Minibinder design against a bacterial macro domain-containing protein

The target was a bacterial macro domain-containing protein.

Target sequence: MSENEVITSRLHAVQVEVALVLGDLTVEVVDAIVNAANNHLAHGGGVAGAICRRGGPSIQRESYTRAPVPVGEATWTSAGDLNAKYVIHAVGPRWGEGDEDEKLANAVQSSLDIANRPDLEIKTVSMPAISTGIFGFPLKRAAEVILSAIHDWLNSHPDTQLKIIRLCLFDRQTLNTFDSLLDDCFGD

Starting binder sequence: RRDRRERLREALRELLRQFRAFLRNFDSDFFDNGDGFYTGDFEEDLEYYFEQFEWLAEELRRA

A model of the two together, with the target as the first chain:
């Protein structure tokens, strides 16, 4: 049984729940898990490595057939032994490369575009705080960009099949940062 | 990159960069891509990297 915990959630006007979850992304029970990937889709450390260790070798092997993926874009693979149907590999920016806010927003929205494909039948998706670890994106700024990108994407997709977008955050400090900004982006 | 061998070599170089970072930081908090700290124990992580290198080497021999 997963020990992941929904800490807070908001219902967007288009009837999609956005939830902040404290826990381990690799044990989420959802239709798709978003991986924080590099553009070579060479999944070594961080959540990318954890996804491949938990899910098995097929995820990395399929990823190599899809690489490279430009920064700001995403692709998908099967999810192996994970409790999801797919892994969506989103390529966020490294801090310092330039245009990082736009690139991060694009990576989030590219992931949601894939999740919204009718042929994949995805209704639930779980996403990490893309780019905020070794890629170095400052946490508060990344949270603002990610939450705004989700909000804007939902406004432009009122007929989406998605029911819940989960932000699965591994520690309390990261979660508190997202929580402190949630109403600024979703409060109206 | 238009050729599979080149792509596999690029993936190998990226994986080596990540492996070197892993070796430098295995006894400290390690963050990758902003998703937090997702390392297993040292031996489990090492075995994962070893398996990936073995697979890439075999694919390069076939390329």
């Amino acid at each position: 049984m997963s020990e992941n915990e929904v800490i807070t959630s908001r219902l967007h006007a288009v009837q999609v729940e956005v939830a902040l979850v404290l826990g381990d992304l690799t044990v989420e029970v959802v239709d798709a898990i978003v991986n924080a990937a590099n553009n070579h889709l060479a999944h070594g450390g961080g959540v990318a490595g954890a996804i491949c260790r938990r899910g098995g070798p097929s995820i990395q092997r399929e990823s190599y057939t899809r690489a490279p993926v430009p920064v700001g874009e995403a692709t998908w693979t099967s999810a192996g032994d994970l409790n999801a149907k797919y892994v969506i590999h989103a390529v966020g920016p490294r801090w310092g490369e330039g245009d990082e806010d736009e690139k991060l927003a694009n990576a989030v929205q590219s992931s949601l575009d894939i999740a919204n494909r009718p042929d994949l039948e995805i209704k639930t998706v779980s996403m990490p705080a893309i780019s905020t670890g070794i890629f170095g994106f400052p946490l508060k700024r990344a949270a603002e960009v990610i939450l705004s990108a989700i909000h804007d994407w939902l406004n432009s997709h009122p007929d989406t099949q998605l029911k819940i977008i989960r932000l699965c955050l591994f520690d309390r400090q990261t979660l508190n940062t997202f929580d402190s900004l949630l109403d600024d982006c979703f409060g109206d | 990159r238009r050729d599979r061998r080149e792509r596999l070599r690029e993936a190998l170089r990226e994986l080596l960069r990540q492996f070197r970072a892993f070796l430098r930081n295995f006894d400290s908090d390690f963050f990758d891509n902003g998703d937090g700290f997702y390392t297993g124990d040292f031996e489990e992580d090492l075995e994962y990297y070893f398996e990936q290198f073995e697979w890439l080497a075999e694919e390069l021999r076939r390329a």

All structures and binding outcomes here were predicted by computation, and none was measured experimentally.

Trial 1 made W55I in the binder's second helix, and predicted affinity rose sharply. Trp55 had rested against the target's Arg61 and Tyr64. Ile55 kept both and also reached Pro57 and Gln60, suggesting that a compact, branched side chain fitted this helical surface better than a broad indole. The binder's Tyr48 and Gln52 gained hydrogen bonds to the target backbone at Gly44 and His43, respectively. This design became the incumbent.

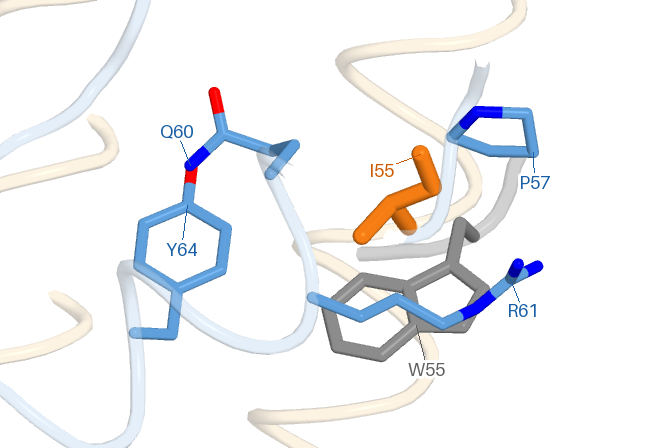
W55I beside the target's Pro57, Gln60, Arg61 and Tyr64, with the old side chain gray, the new one orange and target residues blue. Dashes in these pictures mark polar contacts in a single prediction; the text goes by what most predictions agree on, which may be fewer bonds.

Trial 2 combined R17Y, F37G and Y38F, leaving predicted affinity about level. In the first helix, Tyr17 exchanged a like-charge approach to the target's Arg94 for contact with Ile134. In the binder's loop, Gly37 only grazed the target, while Phe38 lost the tyrosine's contact with target Ala50 and most of that with Arg53. Gains and losses may have cancelled, and the incumbent stayed.

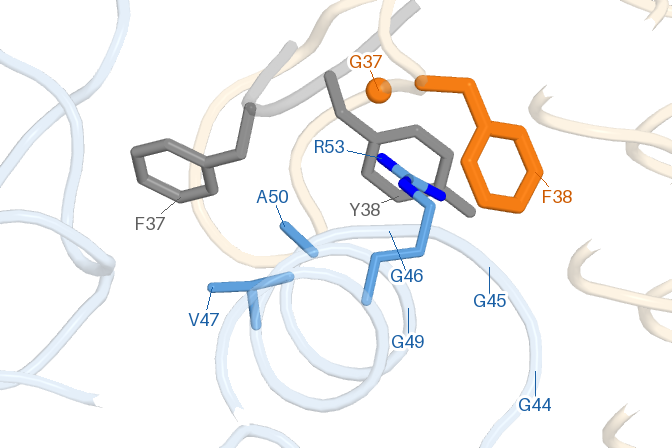
Y38F and F37G near the target's Gly46, Ala50 and Arg53.

Trial 3 introduced E10D, D45E and L56P, at a large predicted loss. The binder's Glu10 had brushed the target's His40, Asp45 had formed a salt bridge with Arg53, and Leu56 had leaned on Tyr64. The variant could not be placed reliably, so its contacts were unknown. Proline lacks the backbone hydrogen a helix needs, making L56P a plausible but unproven cause. None of the mutations was kept.

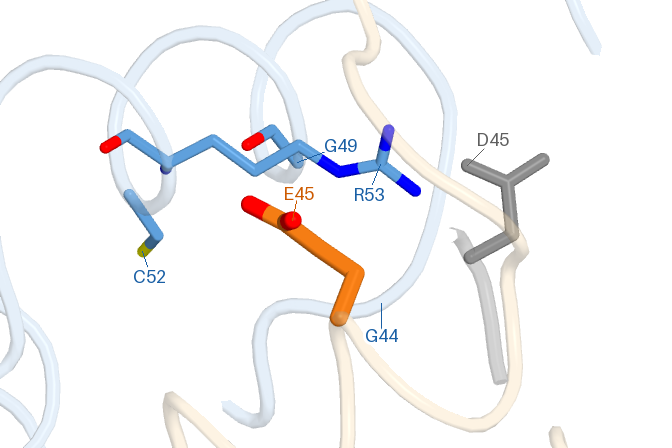
D45E near the target's Cys52 and Arg53, with the variant laid onto the earlier pose.

In trial 4, L8F, G36A and Y38L were together computed to be unfavorable. The binder's Leu8 had touched the target's Tyr64, whereas the bulkier Phe8 found no lasting partner. Position 36 stayed free of steady contacts, and Leu38 kept target Arg53 while exchanging Ala50 for Gly49. Losing the nonpolar contact with Tyr64 may have contributed. The incumbent was retained.

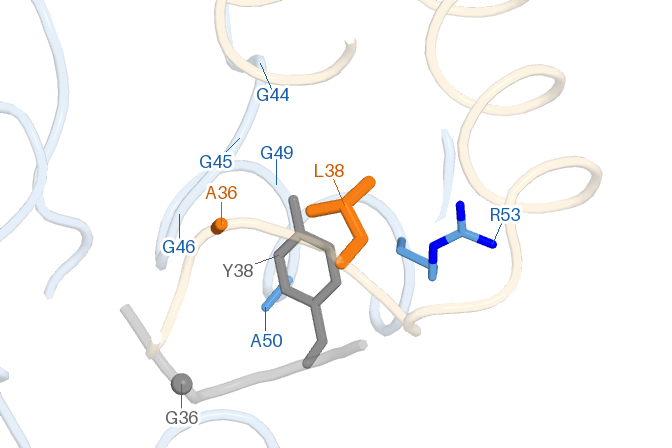
Y38L and G36A near the target's Gly49, Ala50 and Arg53, with the old binder laid onto the new pose.

With Q18N, E51Q and Q52K in trial 5, the modelled interface deteriorated severely. The binder's Gln18 had hydrogen-bonded to the target backbone at Ala42 and Gly45, and Gln52 to the His43 backbone and to Gln60. Glu51 had only skimmed target Pro57. No dependable pose emerged, but asparagine has a shorter reach than glutamine and lysine cannot accept a side-chain hydrogen bond, so either could have disrupted this network. The variant was dropped.

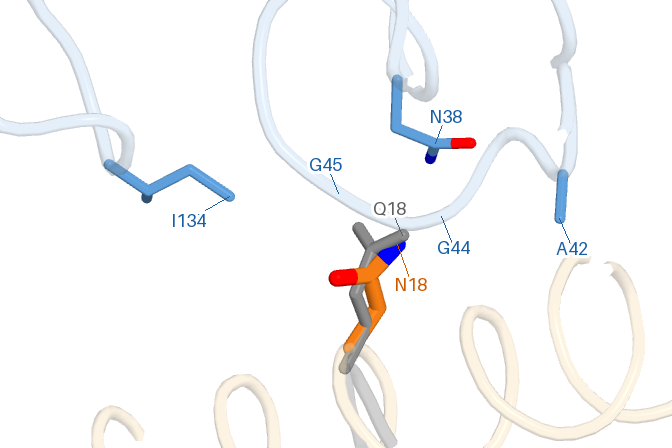
Q18N near the target's Ala42, Gly44 and Gly45, with the variant laid onto the earlier pose.

Trial 6 paired G36P with F37G in the loop and gave a predicted gain. Neither position had held a steady contact in the incumbent. Pro36 now lay against the target's Gly46, Val47 and Phe170, and the Gly37 backbone hydrogen-bonded to Gly46 and Arg53. The binder's Asp35 also bonded to the Gly46 backbone, and Thr39 met Arg53. A rigid proline beside a flexible glycine probably shaped the loop to fit. F37G had brought no net gain in trial 2, so the pairing may have mattered. This variant became the incumbent.

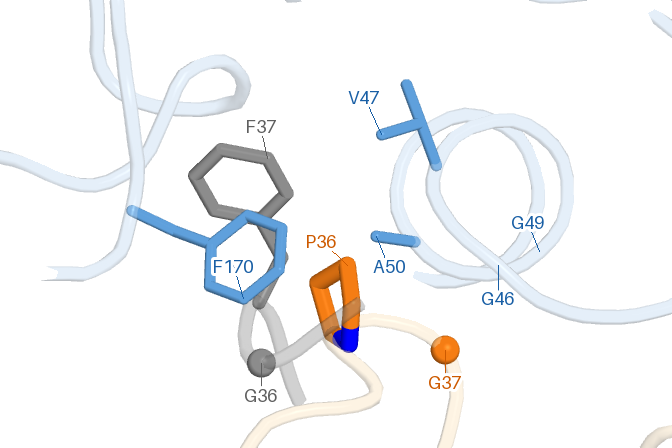
F37G and G36P by the target's Gly46, Val47 and Phe170, with the old binder laid onto the new pose.

Trial 7 made T39P alone, and predicted affinity fell steeply. Pro39 lost the threonine's contact with the target's Arg53, the binder shifted, and binder residues 35 to 37 lost their hold on target Gly46. Restricting the backbone here apparently disturbed the neighboring stretch of loop. Thr39 was kept.

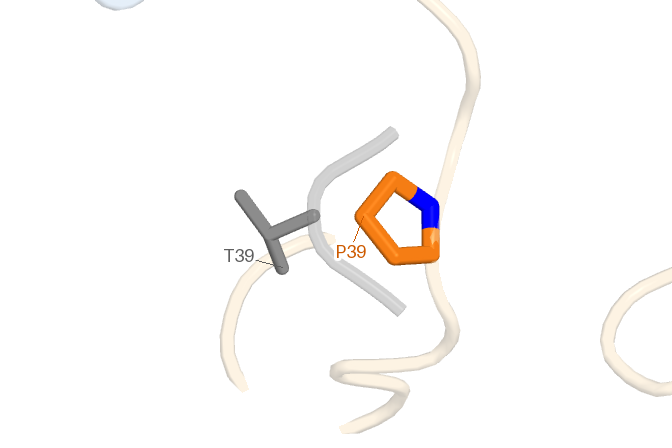
T39P, with the old binder laid onto the new pose and no target residue close enough to draw.

L56V, in trial 8, had essentially no predicted effect. Val56 touched the target's Tyr64 as leucine had, and the binder's Ala11 joined it there. Either aliphatic side chain seemed adequate against this ring, and the incumbent kept Leu56.

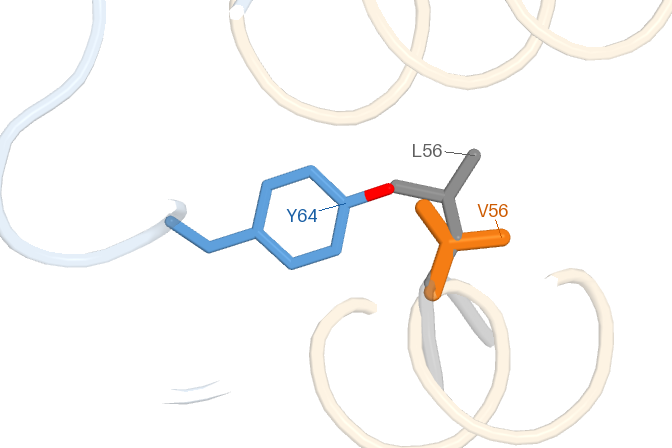
L56V next to the target's Tyr64.

Trial 9 combined G34L and Y38F and was computed to be neutral. Leu34 merely grazed the target's Phe170, as glycine had. The binder's Tyr38 had no steady partner in this incumbent, and Phe38 picked up target Gly45, while binder Gln18 lost a contact with Gly44. The incumbent stood.

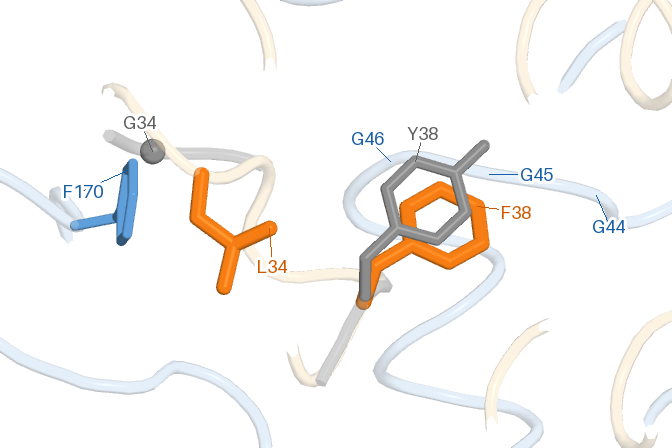
G34L and Y38F near the target's Gly45 and Phe170.

For R1M, E10K and G34L in trial 10, the predicted effect was strongly negative. The binder's Arg1 had made no lasting contact, Glu10 had rested on the target's His40, and Gly34 had been marginal. The variant's placement was too uncertain to show new contacts. Since G34L was tolerated in trial 9, suspicion fell on the other mutations, especially the charge reversal at the interface. All were discarded.

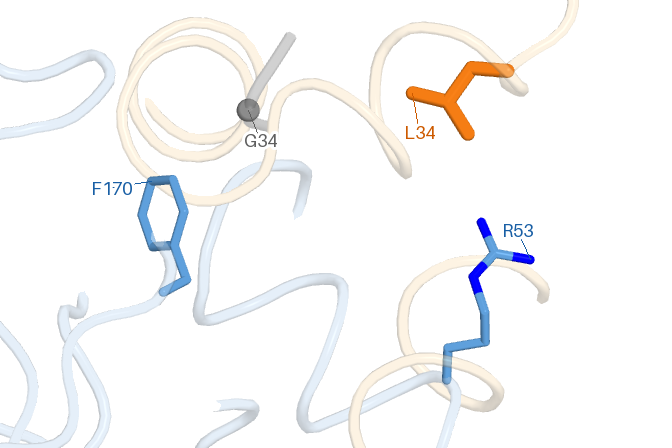
G34L near the target's Arg53 and Phe170, with the variant laid onto the earlier pose.

Trial 11 shortened a second-helix side chain with E59D, producing a large predicted loss. Glu59 had lain against the target's Tyr64, which Asp59 hardly reached. That small change did not readily explain the size of the loss, though aspartate's weaker preference for helices may have contributed. The incumbent kept Glu59.

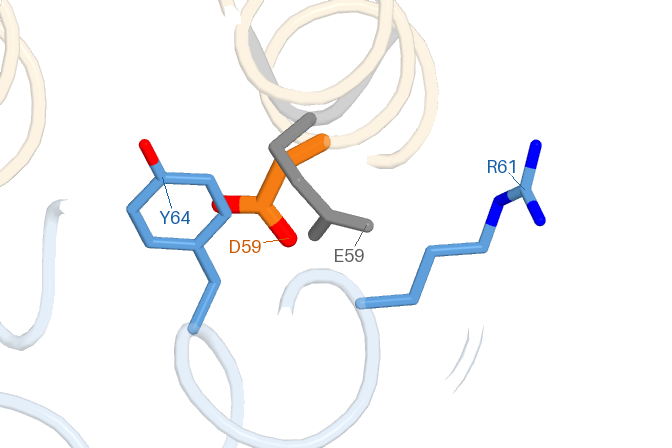
E59D near the target's Arg61 and Tyr64.

In trial 12, P36A and G37F lowered predicted affinity. Ala36 lost the proline's contacts with the target's Gly46, Val47 and Phe170. Phe37 reached Phe170 but gave up the glycine's backbone hydrogen bonds. New contacts from binder Tyr38 to target Val47, Ala50 and Arg53 evidently did not compensate. The result supported the proline and glycine as a pair, and both stayed.

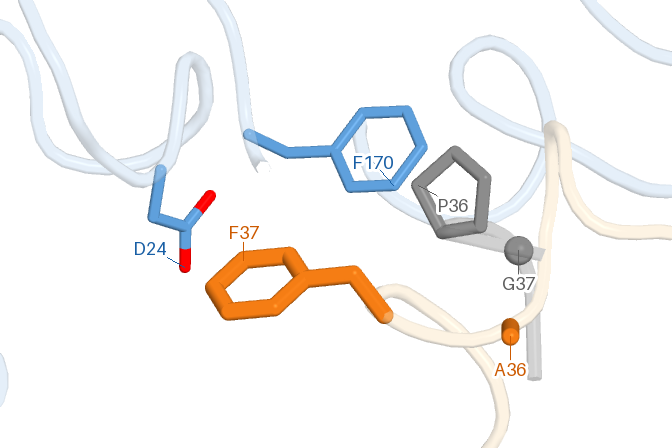
G37F and P36A near the target's Asp24 and Phe170, with the old binder laid onto the new pose.

Trial 13 tested D35M with Y48M, which was computed to be unfavorable. Met35 touched the target's Gly46 but could not reproduce the aspartate's hydrogen bond. Met48 lay along target Gly49, Ala50 and Arg53, without the tyrosine's bonds to the His43 and Gly44 backbone. The binder shifted, and its Pro36 left Gly46. Replacing both polar groups with nonpolar ones may have been costly, and the incumbent remained.

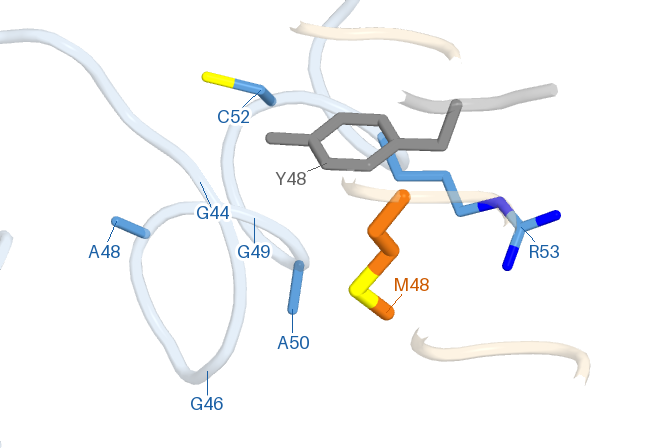
Y48M near the target's Gly44, Gly49, Ala50 and Arg53.

Trial 14 brought R7N, I55R and L56I, and the modelled interface deteriorated greatly. Asn7 still met the target's Pro68, and Ile56 still met Tyr64. Arg55, however, lost the isoleucine's contact with Tyr64 and put a positive charge near the target's Arg61, whose salt bridge with binder Glu58 disappeared. Repulsion was the likeliest explanation, although I55R was not tested alone. The variant was set aside.

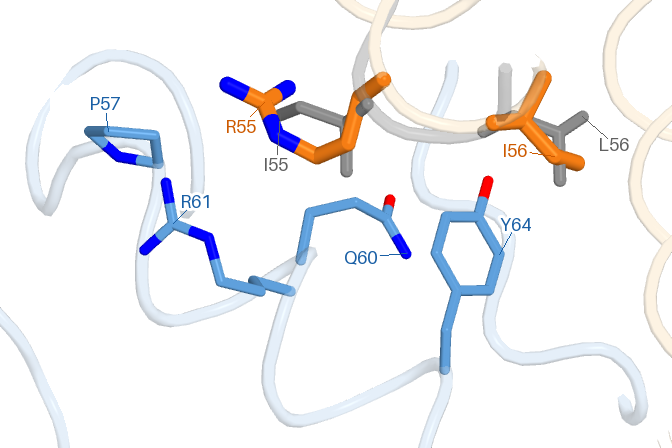
I55R and L56I facing the target's Pro57, Gln60, Arg61 and Tyr64.

With R7I, D35F and Y48T in trial 15, predicted affinity rose. Ile7 added the target's Ala67 to the existing Pro68 contact. Phe35 traded the aspartate's hydrogen bond for contact with Gly46 and Gly133, whose lack of side chains leaves room for a flat ring. Thr48 gave up the tyrosine's backbone bonds but kept target Gly49 and hydrogen-bonded to Arg53.

The binder shifted, bringing its Arg4 and Ala11 to target Tyr64 and its Glu44 to Arg53, while Pro36 left Gly46 and Val47. The polar bonds lost in trial 13 were therefore replaceable, though no single mutation could be credited. All three entered the new incumbent.

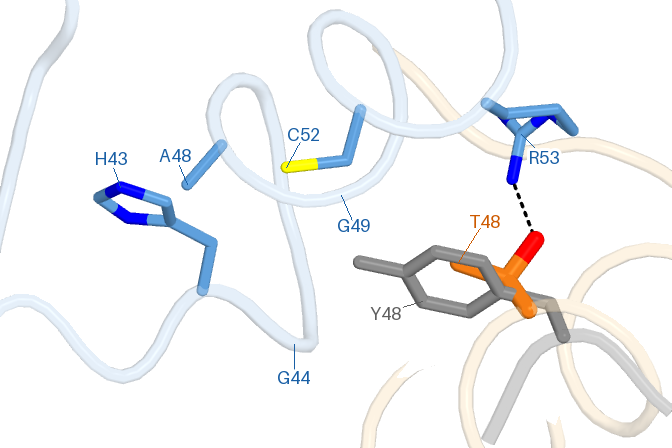
Y48T near the target's His43, Gly44, Gly49 and Arg53.

Trial 16 made Y38F and E44D, for a predicted loss. In this incumbent, Tyr38 lay against the target's Asp24, Val47 and Ala50 and hydrogen-bonded to the Leu25 backbone. Phe38 held none of these contacts, while Asp44 preserved the salt bridge with target Arg53. The missing hydroxyl was thus the likelier cause. Y38F had been tolerated in trials 2 and 9, when the tyrosine lacked that bond. Neither mutation was kept.

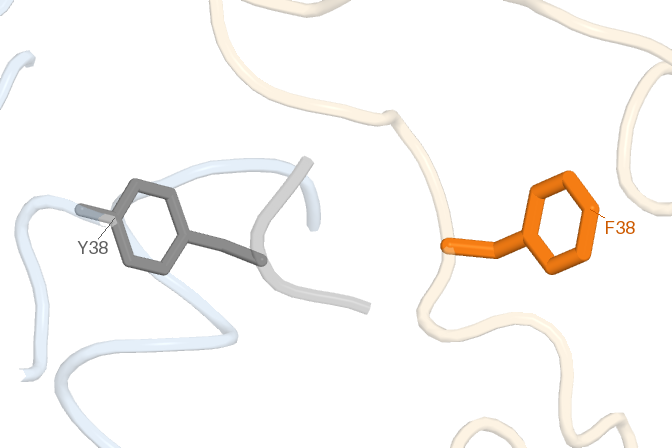
Y38F, with the old binder laid onto the new pose and no target residue near enough to show.

Trial 17 tried G34L alone, and predicted affinity was about unchanged. Gly34 had no steady partner, and Leu34 only brushed the target's Gly133 and Ile134, so the added bulk seemed to find little use. The incumbent stayed.

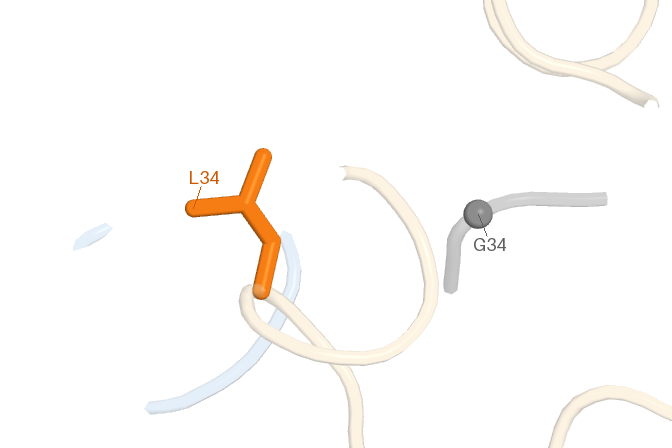
G34L, with the old binder laid onto the new pose and no target residue within drawing range.

The best design overall was that of trial 15, carrying R7I, D35F, G36P, F37G, Y48T and W55I. Its interface was modelled confidently, and its predicted affinity was far above that of the start.

Final binder sequence: RRDRREILREALRELLRQFRAFLRNFDSDFFDNGFPGYTGDFEEDLETYFEQFEILAEELRRA

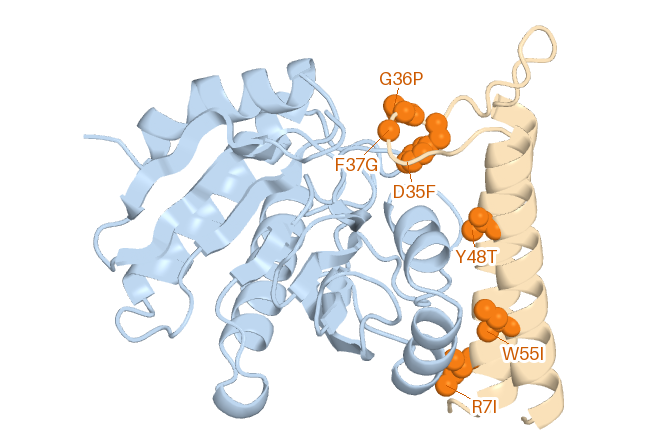
The whole final complex, with the target pale blue, the binder pale orange and side chains that differ from the start as orange spheres.

Overall, the predictions favored aliphatic side chains around the target's Tyr64. Isoleucine at binder position 55 was the clearest single gain, accompanied by Leu8, Ala11 and leucine or valine at 56, with Ile7 against target Ala67 and Pro68. At the target's glycine-rich loop, they favored hydrogen bonds to the exposed backbone, supplied by binder Gln18, Tyr49 and Gln52. The target's arginines were met by acidic or polar partners: binder Glu14 at Arg94, and Glu44 and Thr48 at Arg53. In the binder's loop, the preferred combination was aromatic Phe35, Pro36 followed by Gly37, and Tyr38 with its hydroxyl intact.

The predictions argued most directly against proline at binder position 39 and aspartate at 59. Evidence from combined mutations also counted against a positive charge at 55, proline at 56, and changes to Glu10, Gln18 or Gln52, while leucine at 34 offered no predicted benefit.